# Mutating a minibinder against Lactococcus WefF

## The starting design

The target was the receptor polysaccharide phosphotransferase WefF from Lactococcus, and the binder was a helical protein of 93 residues.

Target sequence: MDKIDIVVSWLDDSDPEWKHEFNKYKGITNVEINNDSANNEARFRDYNTFKYWFRAIEKNAPWVNKIFLVTWGHYPEWLNLENPKLVLVKHSDFIPKEYLPTFSSSTIALNLHRIVGLSETFVYFNDDMFLLNLTEPTDFFKGGVPCDMLTLIPAQSYEEFNHFAINNMQLIHKEFSKKDILKRNLRKMINLKTSIPYLGTTLLQLPYPNISDILHFHLSTPLNISTYELLWEKHFSQFDKACRSRFRDVRDVTDWYIRMYSLCSGNFVPKNMHKFGRIINIKNAHGNFEKILDSKLKEVCLNDSVDMEETEFTETMKQMQQAFELKFPKKSTFEIEEGF

Starting binder sequence: MAELMKALQKVAQEYIDSEAEDKTELTNQLLDILLKMAKIVAKWFKENLGDEDARDGLEIEKEQTTIVYEQAKEQGVGSPKTIKEMKELIDSI

Backbone model:
């Protein structure tokens, strides 16, 4: 079994140096931060649940080789820096300096292959993606190939983030026609690893001349260093442009393109993602966090809501922490025991 | 269910390979096979409602089948019989 690493991104938005740089570059770029923008404040908000992410990984992914914690240059005070599986990585350790400082998660994610010591096969997590039950390496890779699901969906246009799907799909269509993708992947797309209605969704896209979009699960993503290397070679101009944006720009391609390329090229093993995990909007989960975490699914993404007022946020944060403490009461070895 | 999946794959392959401008019959065959598969899955979930996963699965099946039904109607695809039976399936859940 080849080694599999995890990469996880985390931000402490209370760091005064980070906040100073954020506000400085917000003013220079004149970027709008609002509920509908790709740079909305909910993308930076902290629920103080990250220690439970480590508890979940230790319990549910004990097979992991190394965990690369990617930050701006800060880390939680409770973190055991001496844990042998933990590798601390600053943005400046791997992101080319012409792209720094960055406030775009896409820039961070597009450069992960530059992390020294990262294995060819790795799984990329955001800090809001929690493993709920025991996993195996074969949940993420078989023979070094990502386990994933290719489902065609119609394009959406109700928020700025939808621009990135279009930009990424334009790059895909420079490499593949729809017919090429379908011929290459028919048996991997139409099989019992996909729930019947989502087979229906894919089949209803067949009459259109191009692929509009590919279903995204907002869950941890198995990725290959070699795929990053290939795509940077093919699309240096687009990737370079996107990485020079200090904040997400609606004209940019994103890291989701890398997954889309693996799918469209046929470099994936079919996996029923709907039986593996789901995304849940935190605002819609109010009062139900214990039930959500007591799921038979292996992963959940607890996605932040941009329309949550401060009082509601504080109560929700308390409920989430209480539910996580019930699910994962035992400190992980990534947490300091005491006395520093 | 294995036989229905083989049939779905075969008709989907015919769809992709065909140079015909009118693929209505192939589209109708695809939706008819999907409906038969959906009926089997829904029956299984209904027979297993004591299981929390089956209850969740049935609710998801209803929601997503409704999306497919409405989209097929809007596109004008699917035989009248298939569309009627999709509606009946949704209502039975």
């Amino acid at each position: 079994m080849d080694k599999i690493d995890i990469v996880v991104s985390w931000l402490d938005d209370s760091d005064p140096e980070w906040k100073h740089e954020f506000n400085k570059y917000k003013g220079i770029t004149n970027v709008e931060i609002n509920n509908d923008s790709a740079n909305n404040e909910a993308r930076f908000r902290d629920y103080n649940t990250f220690k439970y992410w480590f508890r979940a990984i230790e319990k549910n992914a004990p097979w992991v080789n190394k965990i690369f914690l990617v930050t701006w240059g800060h880390y939680p005070e409770w973190l055991n820096l001496e844990n042998p599986k933990l590798v601390l990585v600053k943005h400046s350790d791997f992101i080319p300096k012409e792209y720094l400082p960055t406030f775009s998660s896409s820039t961070i994610a597009l450069n992960l292959h530059r992390i020294v010591g990262l294995s060819e096969t790795f799984v990329y997590f955001n800090d809001d993606m929690f493993l709920l039950n025991l996993t195996e390496p074969t949940d993420f890779f078989k023979g070094g190939v990502p386990c994933d699901m290719l489902t065609l969906i119609p394009a959406q246009s109700y928020e700025e983030f939808n621009h990135f799907a279009i930009n990424n799909m334009q790059l895909i269509h420079k490499e593949f026609s729809k017919k090429d993708i379908l011929k290459r992947n028919l048996r991997k797309m139409i099989n019992l690893k996909t729930s019947i209605p989502y087979l229906g969704t894919t089949l209803l896209q067949l009459p259109y001349p191009n692929i509009s979009d590919i279903l995204h699960f907002h869950l941890s993503t198995p990725l290959n260093i070699s795929t990053y290397e290939l795509l940077w070679e093919k699309h240096f101009s687009q990737f370079d442009k996107a990485c020079r944006s200090r904040f997400r720009d609606v004209r940019d391609v994103t890291d989701w393109y890398i997954r889309m390329y693996s799918l469209c090229s046929g470099n994936f093993v079919p996996k029923n993602m709907h039986k593996f995990g789901r995304i849940i909007n935190i605002k819609n989960a109010h009062g139900n966090f214990e039930k959500i975490l007591d799921s038979k699914l292996k992963e959940v993404c607890l996605n932040d809501s941009v329309d949550m007022e401060e009082t509601e946020f504080t109560e929700t944060m308390k409920q989430m922490q209480q539910a996580f403490e019930l699910k994962f009461p035992k400190k992980s070895t990534f947490e300091i025991e005491e006395g520093f | 269910m294995a036989e229905l999946m083989k049939a779905l794959q075969k008709v989907a392959q015919e769809y992709i390979d065909s140079e015909a401008e009118d693929k209505t019959e192939l589209t109708n065959q695809l939706l008819d096979i999907l409906l038969k598969m959906a009926k089997i899955v829904a029956k299984w979930f209904k027979e297993n409602l004591g299981d929390e996963d089956a209850r969740d699965g049935l609710e998801i099946e209803k929601e997503q089948t409704t999306i497919v039904y409405e989209q097929a109607k809007e596109q004008g695809v699917g035989s009248p019989k298939t569309i009627k039976e999709m509606k009946e399936l949704i209502d039975s859940i």

Every structure and binding outcome described here was computed, not measured.

The binder laid three helices against a largely hydrophobic, mostly helical patch. Helix 1 covered the target's Leu182, Leu186 and Ile190, helix 2 met Ile196, Leu199 and Leu203, and helix 3 crossed Pro197 and Leu204. Salt bridges reached the target's Lys179 and Lys296.

Each step mutated the baseline, meaning the best design so far. Residues numbered up to 93 are the binder's, and all higher numbers are the target's.

## Step 1: methionine 5 to lysine, glutamine 9 to asparagine

In helix 1, Met5 lay against the target's Ile190, Asn191 and Leu192, while Gln9 hydrogen-bonded to Arg187 and the Ile190 backbone. Introduced into the baseline, the mutations produced a large predicted loss in binding. The variant could not be placed reliably on the target. Lysine probably suited the nonpolar patch poorly, and asparagine may have been too short for glutamine's hydrogen bonds.

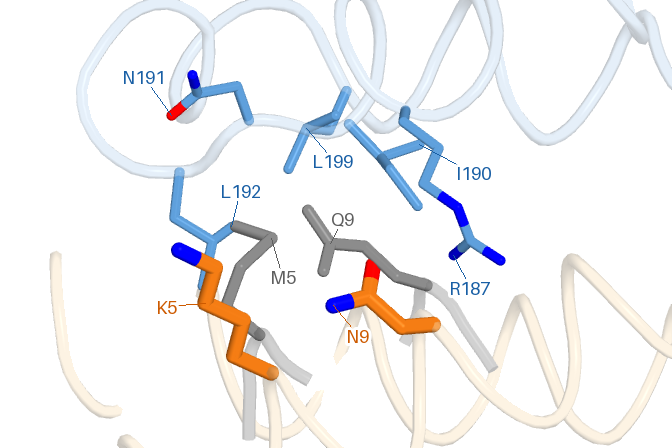
Methionine 5 to lysine and glutamine 9 to asparagine near target Arg187, Ile190 and Leu192, with old side chains gray, new ones orange and target residues blue. Each close-up shows one of several predicted models, with close polar atoms joined by dashes; the description keeps to bonds found in a majority of the models.

## Step 2: glutamate 19 to arginine, valine 68 to proline

Glu19, in a loop, paired with the target's Lys179, and Val68 in helix 3 rested on Pro197, Gly200 and Leu204. Following these mutations, the complex was predicted to be far less stable. No dependable binding arrangement emerged. Proline may have distorted the helix and arginine may have repelled Lys179, but the effects were not separated.

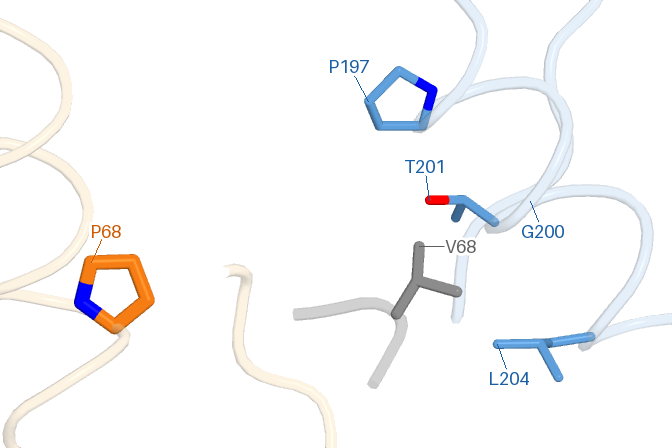
Valine 68 to proline near target Pro197, Gly200 and Leu204, with the variant laid onto the earlier design's pose.

## Step 3: glutamate 52 to proline, aspartate 53 to leucine

At the start of helix 3, Glu52 grazed the target's Lys291 and Asp53 formed a salt bridge with Lys296. The variant was predicted to bind about as tightly as the baseline, and was not kept. Pro52 made no lasting contact, while Leu53 lay against Lys296 and Leu297, perhaps offsetting the lost bridge. Proline is generally tolerated in a helix's first turn.

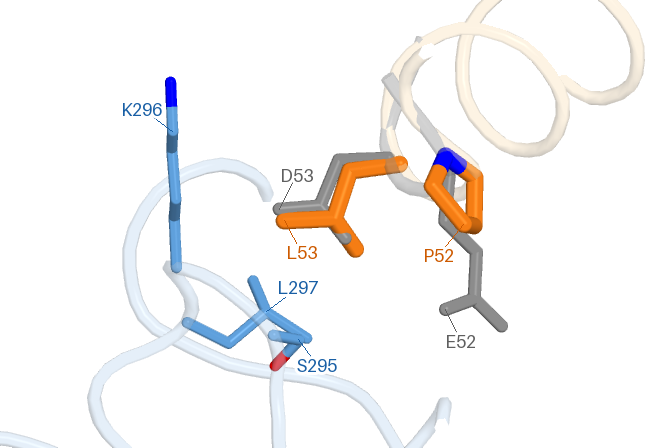
Glutamate 52 to proline and aspartate 53 to leucine near target Lys296 and Leu297, with the old binder laid onto the new pose.

## Step 4: leucine 34 to proline

Leu34, midway along helix 2, packed against the target's Leu199 and Leu203. The prediction was a probable impairment of binding. Pro34 only brushed Leu203. The mutation likely cost both hydrophobic packing and helix regularity, since proline cannot donate a backbone hydrogen bond.

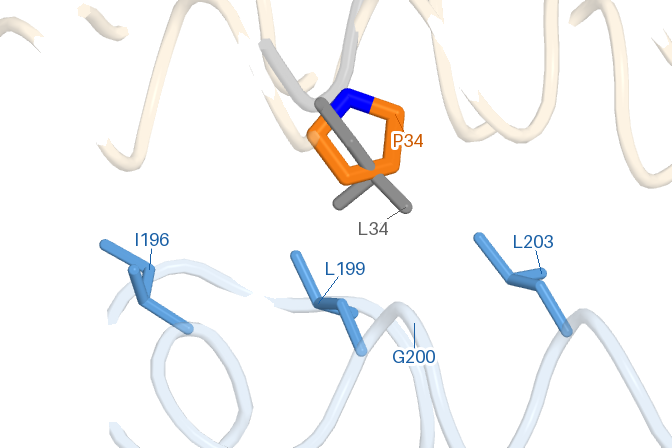
Leucine 34 to proline near target Leu199 and Leu203.

## Step 5: leucine 30 to methionine, glycine 57 to aspartate

Leu30 in helix 2 touched the target's Leu203, and Gly57 in helix 3 had no consistent partner. Modelling indicated improved binding, and the variant became the baseline. Met30 reached both Leu203 and Leu206, while Asp57 lightly touched Arg278. Wider hydrophobic coverage, a complementary charge or the removal of a flexible glycine could each have helped.

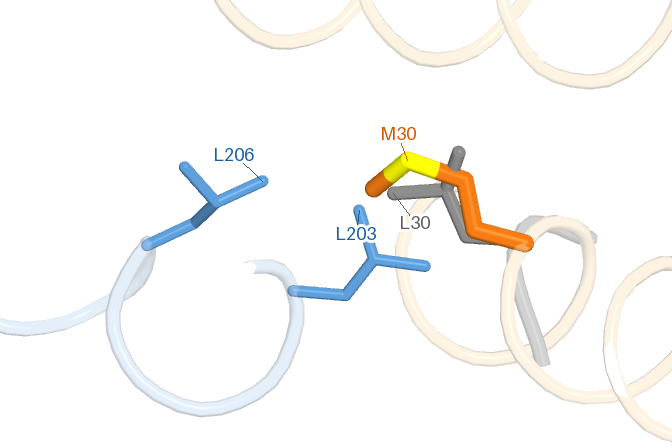
Leucine 30 to methionine near target Leu203 and Leu206.

## Step 6: isoleucine 16 to lysine, aspartate 53 to alanine

Ile16 in helix 1 nestled among the target's Leu182, Lys183 and Leu186, and Asp53 paired with Lys296. Predicted binding after these mutations was worse than the baseline's. Lys16 retained only Leu186, and Ala53 lost contact. A positive charge near Lys183 was plausibly unfavorable, and alanine, unlike the earlier leucine, offered no packing in place of the bridge.

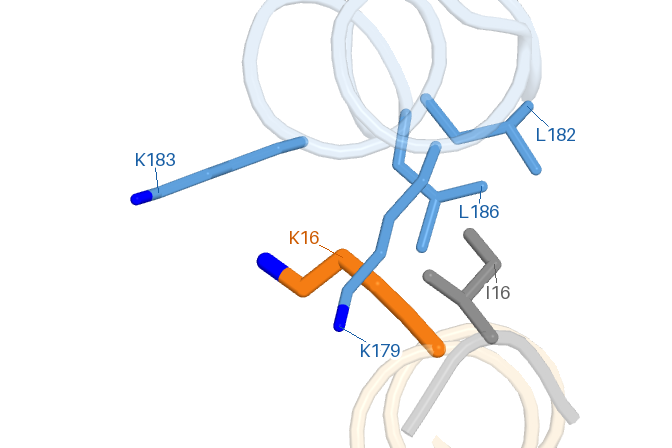
Isoleucine 16 to lysine near target Leu182, Lys183 and Leu186.

## Step 7: glutamate 19 to histidine, glutamate 52 to leucine

In this baseline, Glu19 and Glu52 formed salt bridges with the target's Lys179 and Lys291, respectively. The mutations produced no net change in predicted binding and were not retained. His19 only skimmed Lys179, and Leu52 had no stable partner. These peripheral bridges apparently contributed little, as is common where water competes for charged groups.

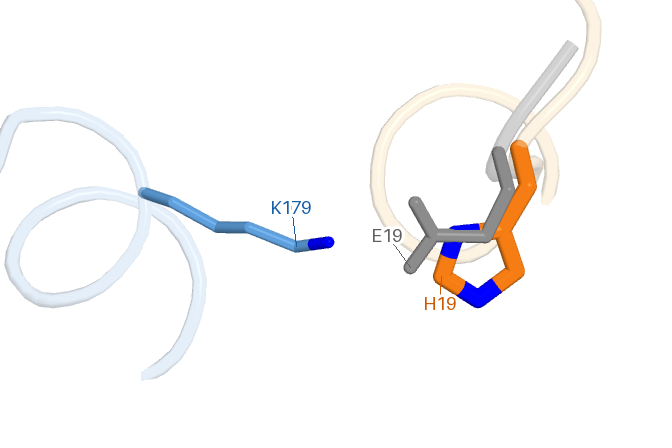
Glutamate 19 to histidine near target Lys179.

## Step 8: valine 41 to alanine

Val41 in helix 2 leaned on the target's Ile196. Following the mutation, the modelled complex was about equally stable, and valine stayed. Ala41 scarcely reached Ile196, suggesting that this was a minor contact.

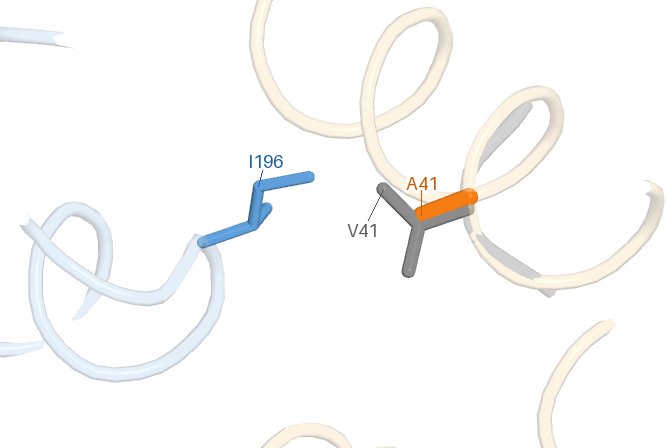
Valine 41 to alanine near target Ile196.

## Step 9: phenylalanine 45 to tyrosine

Phe45 in helix 2 had no persistent contact with the target. The tyrosine variant was predicted to bind more tightly and became the baseline. Tyr45 hydrogen-bonded to the target's Lys275, and the binder gained packing from Ile60 to Arg278 and from Gln71 to Leu204. The added hydroxyl probably supplied a polar contact while preserving the aromatic ring.

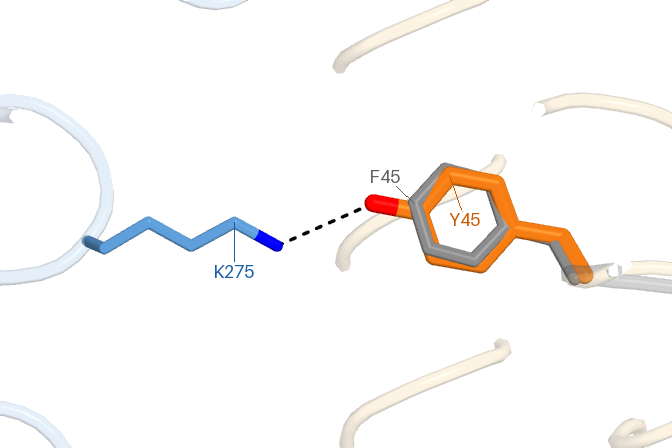
Phenylalanine 45 to tyrosine near target Lys275.

## Step 10: tyrosine 15 to glutamate, aspartate 56 to serine

Tyr15 in helix 1 packed against the target's Leu206 and hydrogen-bonded to its backbone, while Asp56 in helix 3 grazed Lys291. The computed outcome was a probable impairment of binding. Glu15 still touched Leu206 but lacked the hydrogen bond, and Ser56 made no regular contact. A carboxylate was likely a poor substitute for the ring and its hydroxyl, although Ser56 may also have mattered.

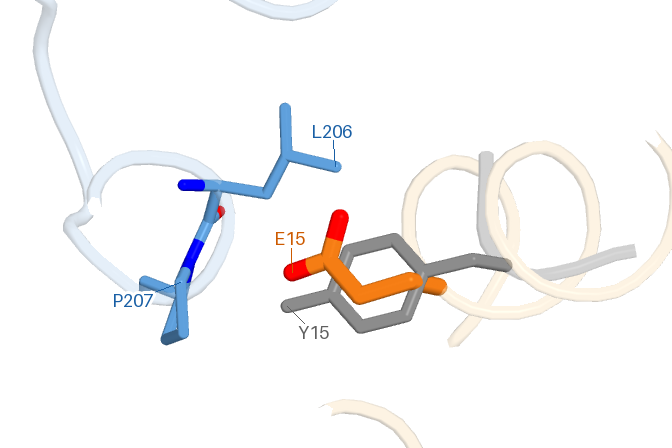
Tyrosine 15 to glutamate near target Leu206 and Pro207.

## Step 11: glutamine 75 to leucine

Gln75 in helix 3 hydrogen-bonded to the backbone of the target's Leu204 and touched Tyr208. Modelling indicated impaired binding. Leu75 packed against Leu204 but made neither original interaction. Even beside a hydrophobic residue, an exposed backbone group seemed better served by a polar partner.

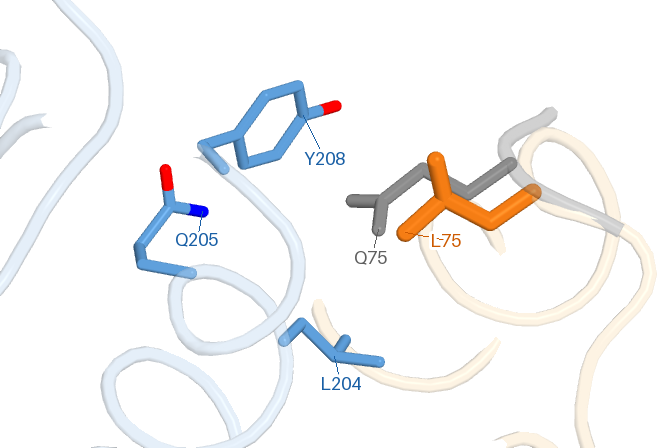
Glutamine 75 to leucine near target Leu204 and Tyr208.

## Step 12: leucine 8 to aspartate

Leu8 in helix 1 rested on the target's Ile190. Predicted binding after the mutation was far worse than the baseline's. Asp8 made only glancing contact with Ile190, Leu199 and Leu203, and helix 3 lost packing against Pro197 and Leu204. Placing a charge in this oily environment probably unsettled the wider interface.

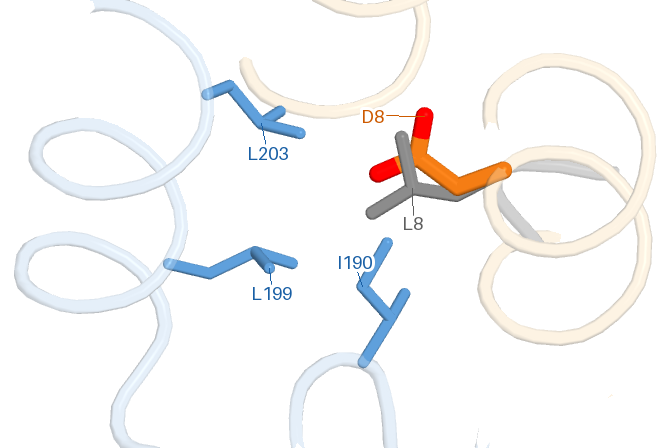
Leucine 8 to aspartate near target Ile190, Leu199 and Leu203.

## Step 13: threonine 27 to isoleucine, methionine 86 to phenylalanine

Neither Thr27 in helix 2 nor Met86 in helix 4 consistently touched the target. Together, the mutations produced a predicted gain in binding, and both entered the baseline. Ile27 packed against the target's Leu206 and Pro207, plausibly extending the hydrophobic interface. Phe86 stayed off the target, though it may have acted through the binder's fold. The gain came despite the loss of Tyr45's hydrogen bond and a bridge that Asp57 had formed with Lys275.

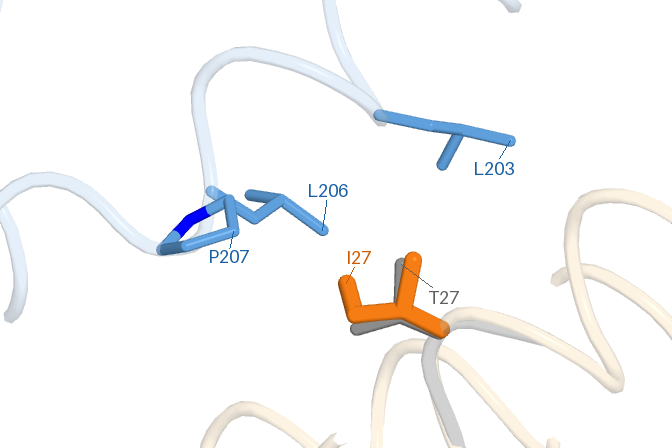
Threonine 27 to isoleucine near target Leu206 and Pro207.

## Step 14: isoleucine 27 to tyrosine, aspartate 57 to phenylalanine

Ile27 covered the target's Leu206 and Pro207, and Asp57 now formed a salt bridge with Arg278. Following the mutations, the complex was predicted to be much less stable. Tyr27 touched Leu203 and Pro207 and hydrogen-bonded to the Leu203 backbone, but left Leu206. Phe57 lay against Lys275 instead of pairing with Arg278. Tyr15 also lost its hydrogen bond, suggesting that the added bulk disturbed the fit.

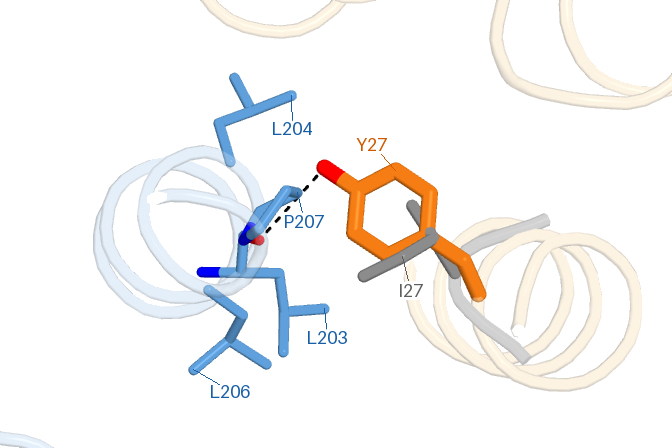
Isoleucine 27 to tyrosine near target Leu203, Leu206 and Pro207.

## Step 15: glutamate 52 to aspartate

Glu52 lay against the target's Lys291 and formed a salt bridge with it. The variant was predicted to bind about as tightly as the baseline, which was retained. The shorter Asp52 lost the contact. As with proline and leucine here, the bridge appeared dispensable.

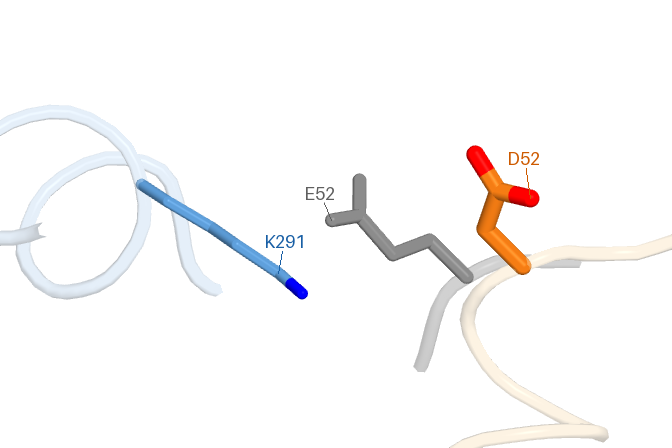
Glutamate 52 to aspartate near target Lys291.

## Step 16: isoleucine 16 to serine, alanine 38 to glycine

Ile16 packed among the target's Leu182, Lys183 and Leu186, while Ala38 in helix 2 brushed Ile196. The prediction was a probable weakening of binding. Ser16 only skimmed its three neighbors, and Gly38 remained in faint contact with Ile196. As in step 6, lost nonpolar packing at position 16 was a plausible cause, though glycine may also have loosened helix 2.

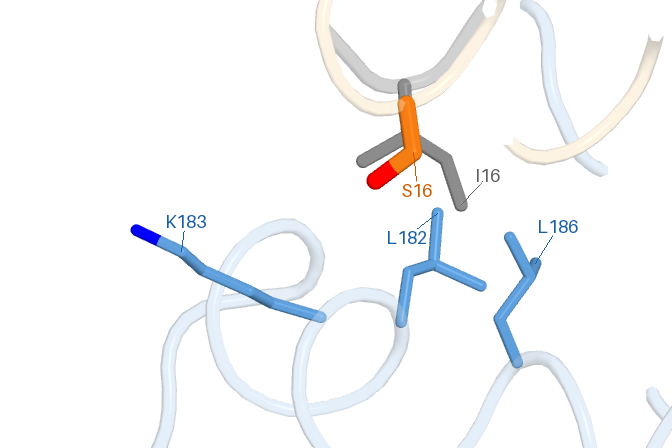
Isoleucine 16 to serine near target Leu182, Lys183 and Leu186.

## Step 17: tyrosine 15 to phenylalanine, methionine 37 to valine

Tyr15 held the target's Leu206 through packing and a backbone hydrogen bond, and Met37 in helix 2 lay on Ile196. Modelling indicated severely impaired binding. Phe15 packed against Leu206 and Pro207 without the hydrogen bond, Val37 hardly reached Ile196, and Ile27, Leu31 and Leu34 each lost a contact. The missing hydroxyl, the shorter side chain or both may have been responsible.

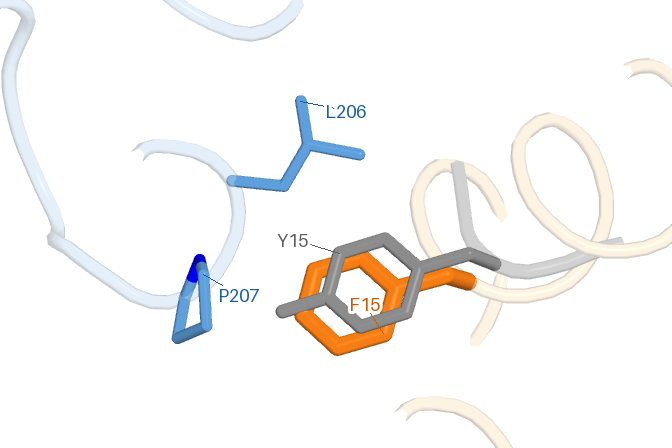
Tyrosine 15 to phenylalanine near target Leu206 and Pro207.

## The resulting design

The best design was the baseline set in step 13. It carried Ile27, Met30, Tyr45, Asp57 and Phe86, had a confidently modelled interface, and was predicted to bind far better than the starting design.

Final binder sequence: MAELMKALQKVAQEYIDSEAEDKTELINQMLDILLKMAKIVAKWYKENLGDEDARDDLEIEKEQTTIVYEQAKEQGVGSPKTIKEFKELIDSI

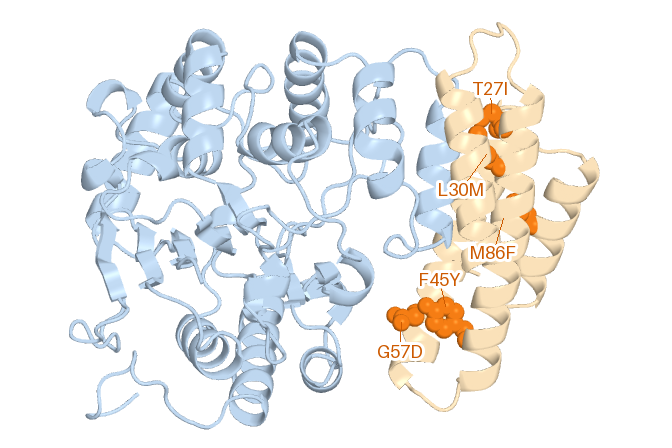
The whole final complex, with the target pale blue, the binder pale orange and the side chains that differ from the start as orange spheres.

## What this target wants from a binder

The predictions favored broad nonpolar coverage of the target from Leu182 to Pro207. Single mutations supported leucine at binder position 8, facing Ile190, and at 34, facing Ile196 and Leu199. Paired mutations, with less certainty, supported Met5, Ile16, Met37 and Val68, along with Ile27 and Met30 beside the target's Leu206.

They also favored polar side chains able to reach the target's backbone: Gln75 at Leu204 and, on evidence from pairs, Tyr15 at Leu206 and Gln9 at Ile190. Tyrosine was preferred to phenylalanine at 45, although its hydrogen bond did not persist. Aspartate at 57 appeared to suit the target's Arg278, whereas the salt bridges from positions 19 and 52 and the packing of Val41 seemed optional.

The predictions disfavored charges in the hydrophobic patch, proline inside contacting helices and the loss of hydrogen bonds to the target's backbone. More tentatively, they argued against small residues at 16 and 37 and against aromatic bulk introduced at 27 and 57 together.